A lone phenylalanine stands among the acidic side chains of a mostly helical patch on glutathione peroxidase from Bacteroidota, the target of this nanobody.

Target sequence: MSIYDFQIESLEGEKIDFSKYKGKKLLIVNTASECGYTPQYADLQELHENFGDQIEILGFPANNFGGQEPGSNQEIAQFCEKNYGVSFQMFAKINAIGPKQHPLYKLLKEKTGKEPNWNFCKYLVSEDGEEISFYPSSVNPGEIAEKL

Starting nanobody: QVQLVESGGGLVQAGGSLRLSCAVSGRTNFISIMGWFRQAPGKEREFVAGIKWSKGTTYVADSAKGRFTISRDNAKNSVYLQMDSLKPEDTALYYCAARYLFRRDDPSSPEAYDYWGQGTQVTVSS

Modelled complex:
Amino acid sequence: MSIYDFQIESLEGEKIDFSKYKGKKLLIVNTASECGYTPQYADLQELHENFGDQIEILGFPANNFGGQEPGSNQEIAQFCEKNYGVSFQMFAKINAIGPKQHPLYKLLKEKTGKEPNWNFCKYLVSEDGEEISFYPSSVNPGEIAEKL
Amino acid sequence: QVQLVESGGGLVQAGGSLRLSCAVSGRTNFISIMGWFRQAPGKEREFVAGIKWSKGTTYVADSAKGRFTISRDNAKNSVYLQMDSLKPEDTALYYCAARYLFRRDDPSSPEAYDYWGQGTQVTVSS
């Protein structure tokens, strides 16, 4: 199964077809609104604004870590816009780990041997989907920008 | 790294106009904000105007509002400061400055800028 075979609901309820991401790097990030790492949204937004022709940022809210994403999808959308002006693609809240792990995160784990252990873990996917790198929460978006 | 070269300074009579240019080269995709600062003799360097590299949002200091306009030409990797209705108190050495991405400090502060040009002199006679 290819990462480009997914259709995943956006934060606003639209089905997003991943086939449109062919040819661009993807940065897939599990996110939370109430985490010490939540200010990374500002860095992700700047990455989106300055490198959006090379990389797509895909944000996946998840409540798996410390209960730090308790809100509804509507509350998450308001938080992102109001506090950080987020304009990169956000998705409906998912499970990043556990028995109800979203199939995308299951695939990412299968490909890398790694799954998130906290909020703001990142997968960097090559333009053709063949190479996937995992980065822990402590790796800031700016460090990833240096690799582009 | 980023390199900045200012031009367009000179002597002008009060009420006149000048257009300053800043040629930008290097890793420009890491620039957050381009700024113009000025420094008169015996004074500290002060913010004049800034422009977001990605969006083109502009910021103008109160002392320059209505008289100075900052703009950007993406094709030429250049930033401009159009200065109209010039006054003798605008006399200063004008600096172009670049602020890198991922900073959280105040963009009107000189300390928030990572790269500086050598400056171009503007002298406004009465």

That phenylalanine is the target's F51. Numbering runs sequentially along each chain rather than by an antibody scheme, and every mutation is in the nanobody. All structures and binding changes here are computed, not measured.

## Round 1

What do W53Y in CDR2 and R104Q in CDR3 do together?

Prediction: Binding is greatly impaired, and no reliable pose emerges. W53 only grazes the target's N50, whereas R104 forms a salt bridge with its D43. Losing that charge may be the larger cost, though the mutations are not separated. The starting design stays.

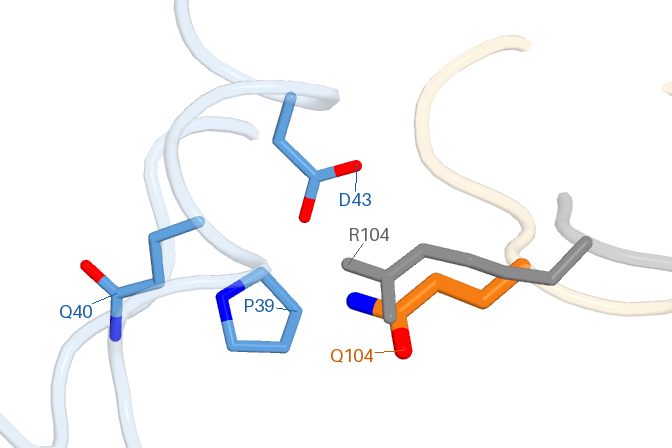
R104Q near target P39, Q40 and D43, with the old side chain gray, the new one orange and the target's residues blue. In every panel, a dashed line is a polar contact in that particular model; the text follows the consensus of the predictions, so the two can differ.

## Round 2

How does the nanobody fare with N29R in CDR1 and K55R in CDR2?

Prediction: It is a better predicted binder, and both mutations carry forward. R29 keeps asparagine's backbone hydrogen bond to target N50 and its packing on F51, adding a hydrogen bond to N50's backbone and a salt bridge with D53. R55 packs and pairs with target E49 as lysine did. Arginine's reach toward D53 plausibly helps, but the credit is shared.

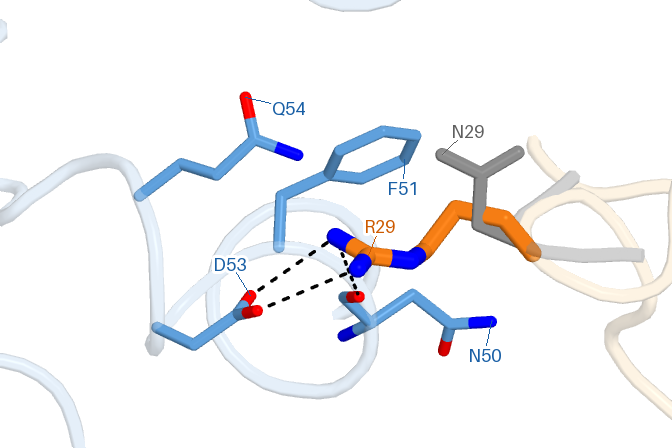
N29R beside target N50, F51, D53 and Q54.

## Round 3

What follows from S54A in CDR2?

Prediction: Binding is predicted to improve, and A54 joins the best design so far. Serine hydrogen-bonds to target E49 and packs against it; alanine gives up the bond but packs on both E49 and N50. The nanobody's F102 also gains contact with target L47, suggesting that a snugger fit outweighs the lost hydroxyl.

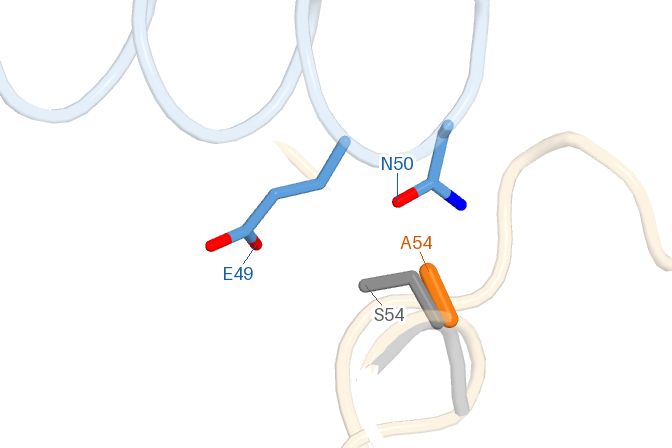
S54A beside target E49 and N50.

## Round 4

What happens with tyrosines in CDR1 and CDR3, through F30Y and L101Y?

Prediction: This is a far poorer predicted binder, with no dependable pose, and it is dropped. F30 rests on target F51, A145 and E146, and L101 on E46 and N50. Either tyrosine could crowd its site.

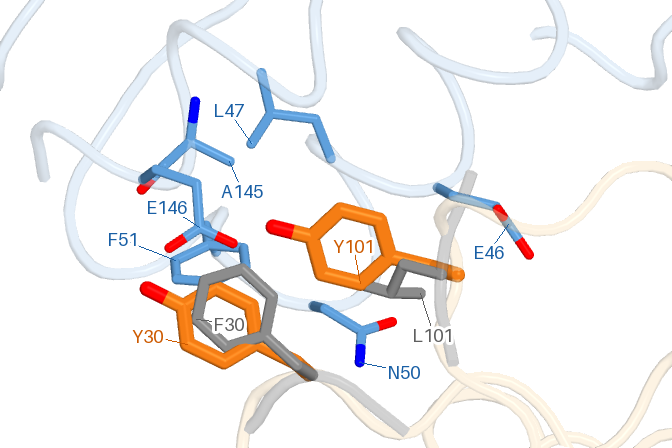
L101Y and F30Y, overlaid on the earlier pose, near target E46, N50, F51 and A145.

## Round 5

How do S32P in CDR1 and R55I in CDR2 affect binding?

Prediction: They impair it severely, leaving the pose uncertain, and are discarded. Proline lacks the hydroxyl S32 offers target E46 and constrains the backbone. Isoleucine cannot replace R55's salt bridge with target E49. Either change could matter.

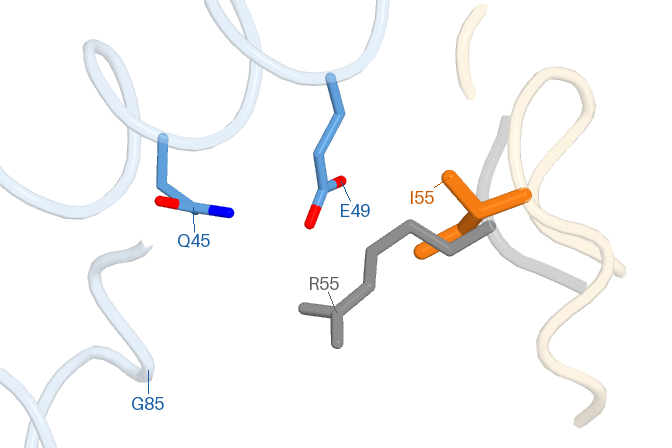
R55I near target Q45, E49 and G85.

## Round 6

What about F30I with L101F?

Prediction: The pair makes a much poorer predicted binder, without a trustworthy pose, and is not kept. Isoleucine removes the ring lying on target F51, while phenylalanine puts a ring where leucine fits against target E46 and N50. Both remain hydrophobic, so shape may be the issue.

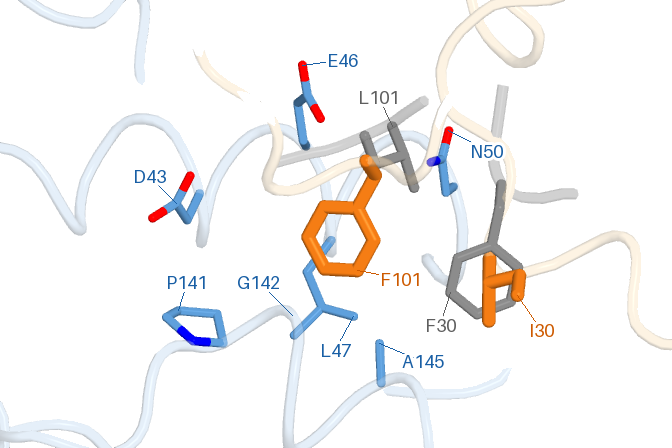
L101F and F30I near target E46, L47, N50 and A145.

## Round 7

What does L101W do alone?

Prediction: It is predicted to impair binding greatly, and no convincing pose forms. Tryptophan is probably too bulky for leucine's place against target E46 and N50, which could also explain the earlier aromatic variants. L101 stays.

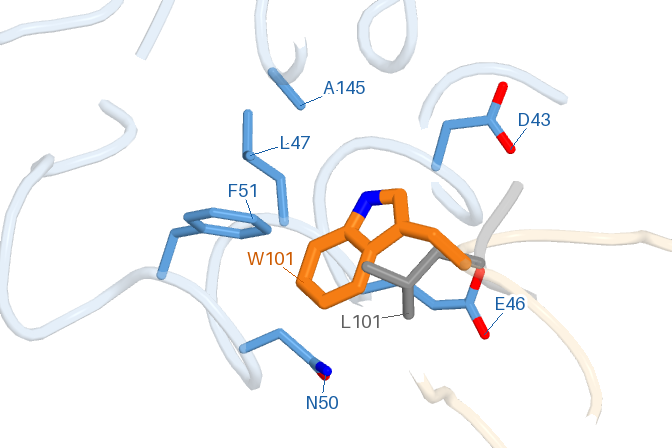
L101W, overlaid on the earlier pose, near target E46, L47, N50 and F51.

## Round 8

Where do K52R in CDR2 and R104Y in CDR3 lead?

Prediction: To a far poorer predicted binder with no settled pose, so neither is adopted. K52 only brushes target E49 at this stage, and arginine preserves its charge. R104 packs on target P39 and pairs with D43. As in round 1, losing that salt bridge is a suspect, but is not isolated.

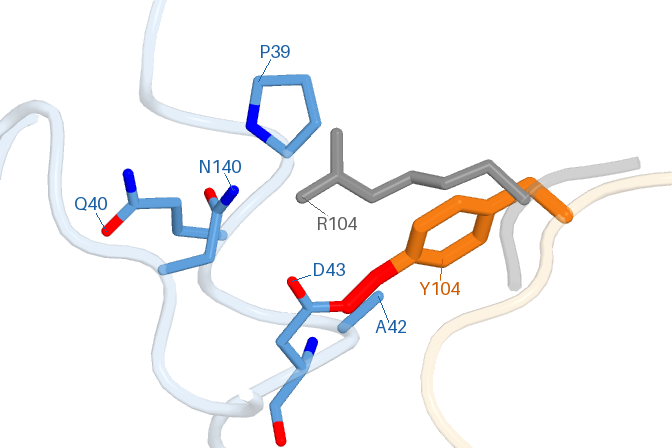
R104Y near target P39, Q40, D43 and N140.

## Round 9

What is the effect of R27F and S32I, both in CDR1?

Prediction: Binding suffers heavily, the pose is unresolved, and both are set aside. R27 forms a salt bridge with target E146, and S32 a hydrogen bond with E46. Hydrophobic replacements can supply neither, which may leave these glutamates poorly satisfied.

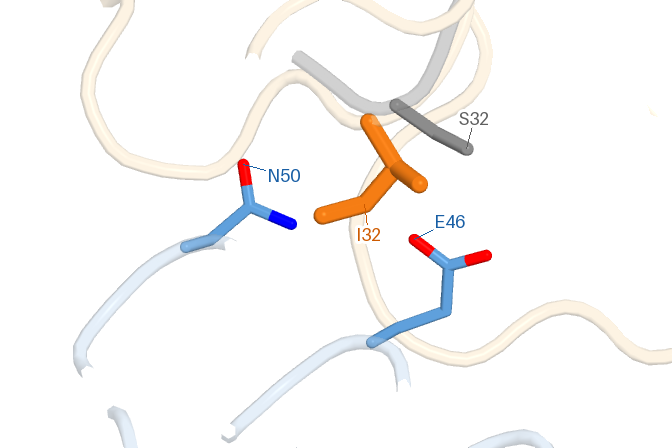
S32I beside target E46 and N50.

## Round 10

How does F30H combine with R55N?

Prediction: Binding is about unchanged, and the best design so far stands. H30 still touches target F51 but leaves A145 and E146. N55 trades packing and a salt bridge for a hydrogen bond to target E49. The nanobody's R27 also loses target E146, and A54 loses N50. The contacts do not explain why this costs so little.

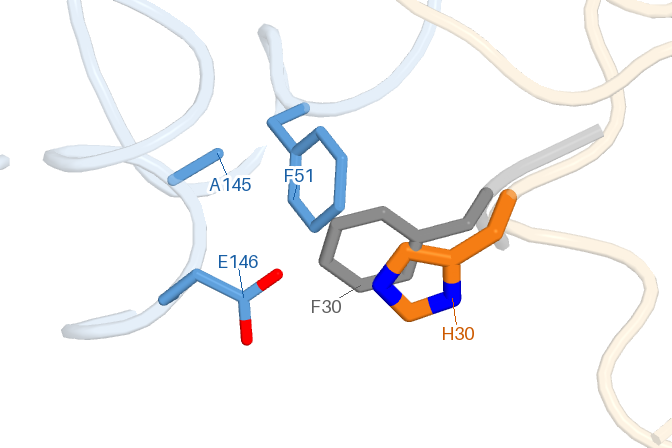
F30H near target F51, A145 and E146.

## Round 11

What comes of R55K together with L101I?

Prediction: The variant is a much poorer predicted binder and is dropped. K55 packs on target E49 without the salt bridge, and I101 keeps target E46 but loses N50. Since the starting design has lysine at 55 and asparagine is tolerated in round 10, isoleucine's different branching seems the likelier cause.

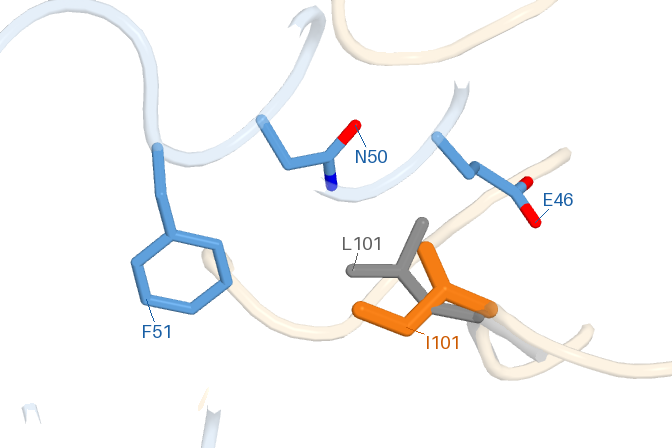
L101I near target E46, N50 and F51.

## Round 12

How does the interface respond to R29Y and L101D?

Prediction: Binding is sharply impaired, no reliable pose remains, and neither is retained. Tyrosine cannot make R29's salt bridge with target D53. Aspartate replaces leucine's packing surface with a negative charge near target E46, where repulsion is plausible.

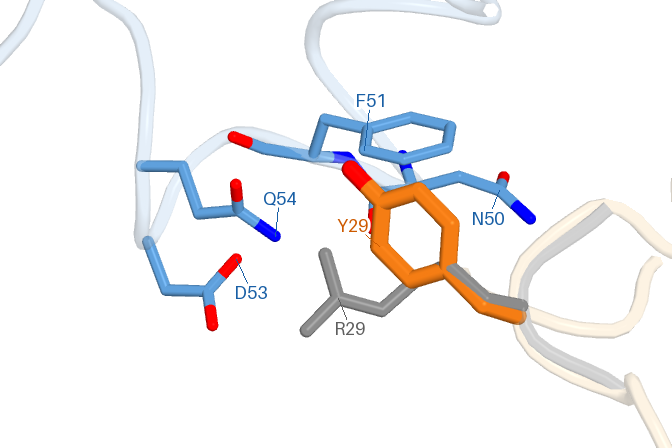
R29Y, overlaid on the earlier pose, near target N50, F51, D53 and Q54.

## Round 13

What does R29S change by itself?

Prediction: It gives a poorer predicted binder, so R29 stays. Serine keeps the backbone hydrogen bond to target N50, but loses the bond to N50's backbone, the F51 packing and the D53 salt bridge. Arginine's side chain evidently contributes, probably through both length and charge.

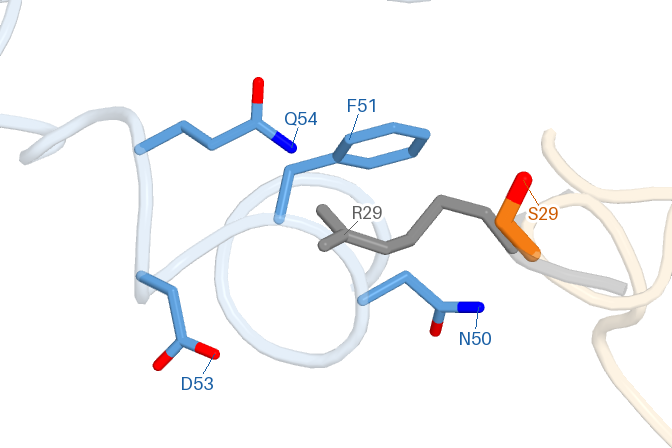
R29S near target N50, F51, D53 and Q54.

## Round 14

And R29L paired with S32N?

Prediction: A large loss of binding is expected, with no credible pose, and the pair is discarded. Leucine cannot pair with target D53. Asparagine can hydrogen-bond, but may not fit serine's place beside target E46. Their separate effects are unknown.

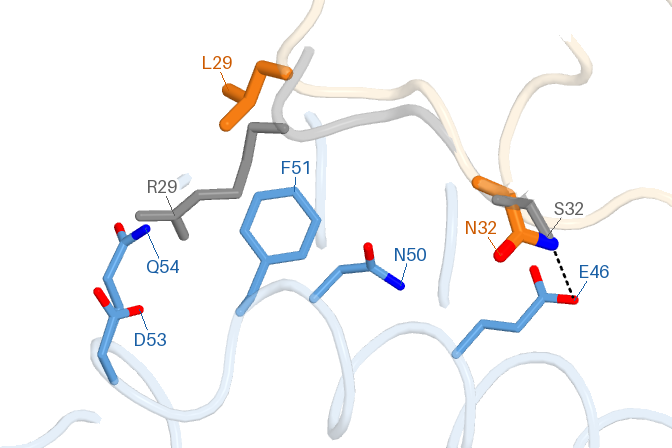
R29L and S32N near target E46, N50, F51 and D53.

## Round 15

What happens with F30I alone?

Prediction: Binding stays about level, and F30 is retained. I30 makes no lasting target contact, and the nanobody's R27 and A54 again lose target E146 and N50, respectively. These contacts appear dispensable, which points to L101F as the main liability in round 6.

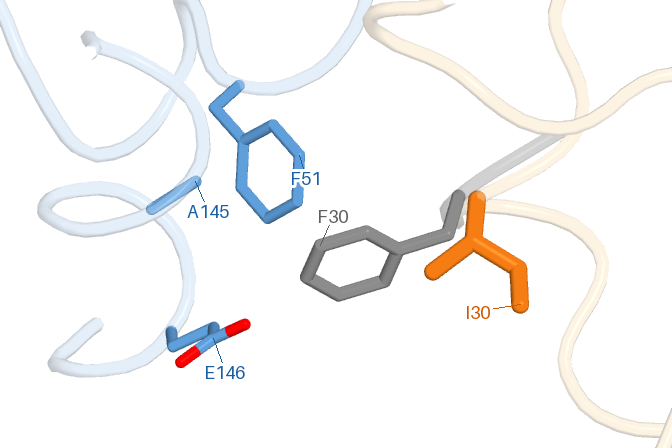
F30I near target F51, A145 and E146.

## Round 16

What do M34V in CDR1 and Y100K in CDR3 bring?

Prediction: They are predicted to improve binding, and both are kept. Neither position steadily touches the target before or after, so contacts do not explain the gain. Altered loop support or extra positive charge near an acidic surface might contribute.

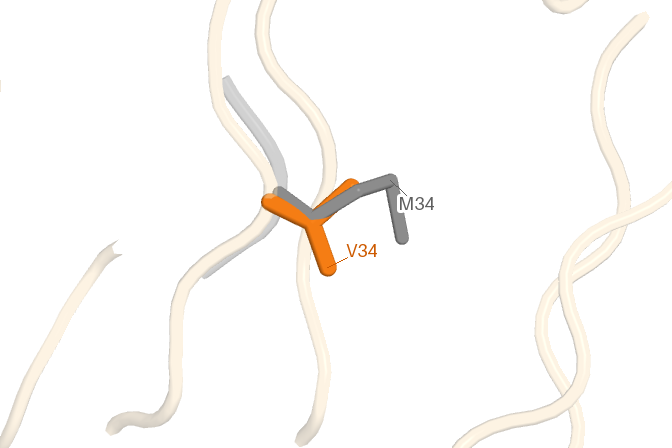
M34V, with no target residue close enough to draw.

## What the predictions favor

The best design overall carries N29R, M34V, S54A, K55R and Y100K. It is a far better predicted binder than the start, with a confidently modelled interface.

Final nanobody: QVQLVESGGGLVQAGGSLRLSCAVSGRTRFISIVGWFRQAPGKEREFVAGIKWARGTTYVADSAKGRFTISRDNAKNSVYLQMDSLKPEDTALYYCAARKLFRRDDPSSPEAYDYWGQGTQVTVSS

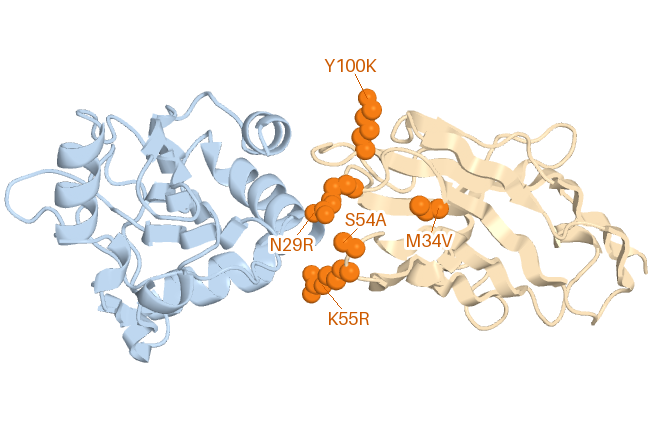
The final complex, with the target pale blue, the nanobody pale orange and side chains changed from the start as orange spheres.

The predictions favor positive side chains facing this target's acids. R29 has the clearest support, packing on target F51 and reaching D53. R104 pairs with target D43, and both variants replacing it fare badly, though each has a second mutation. K52 and R55 meet target E49, and R27 meets E146, but the salt bridges from 55 and 27 can be lost with little predicted cost.

Against the helix bearing target E46 and N50, fit seems decisive. The nanobody's position 101 favors leucine, and position 54 favors alanine over serine. S32 offers target E46 a small hydrogen-bond donor, and I31 bonds to N50 through its backbone. F102, never varied, spans target D43, E46, L47, G142 and A145. Position 30 is more forgiving, accepting histidine or isoleucine.

The predictions argue most strongly against aromatic bulk at 101, and also against shortening R29 to serine. On evidence from paired mutations only, they discourage isoleucine or aspartate at 101, replacing S32, and removing the charge at 104.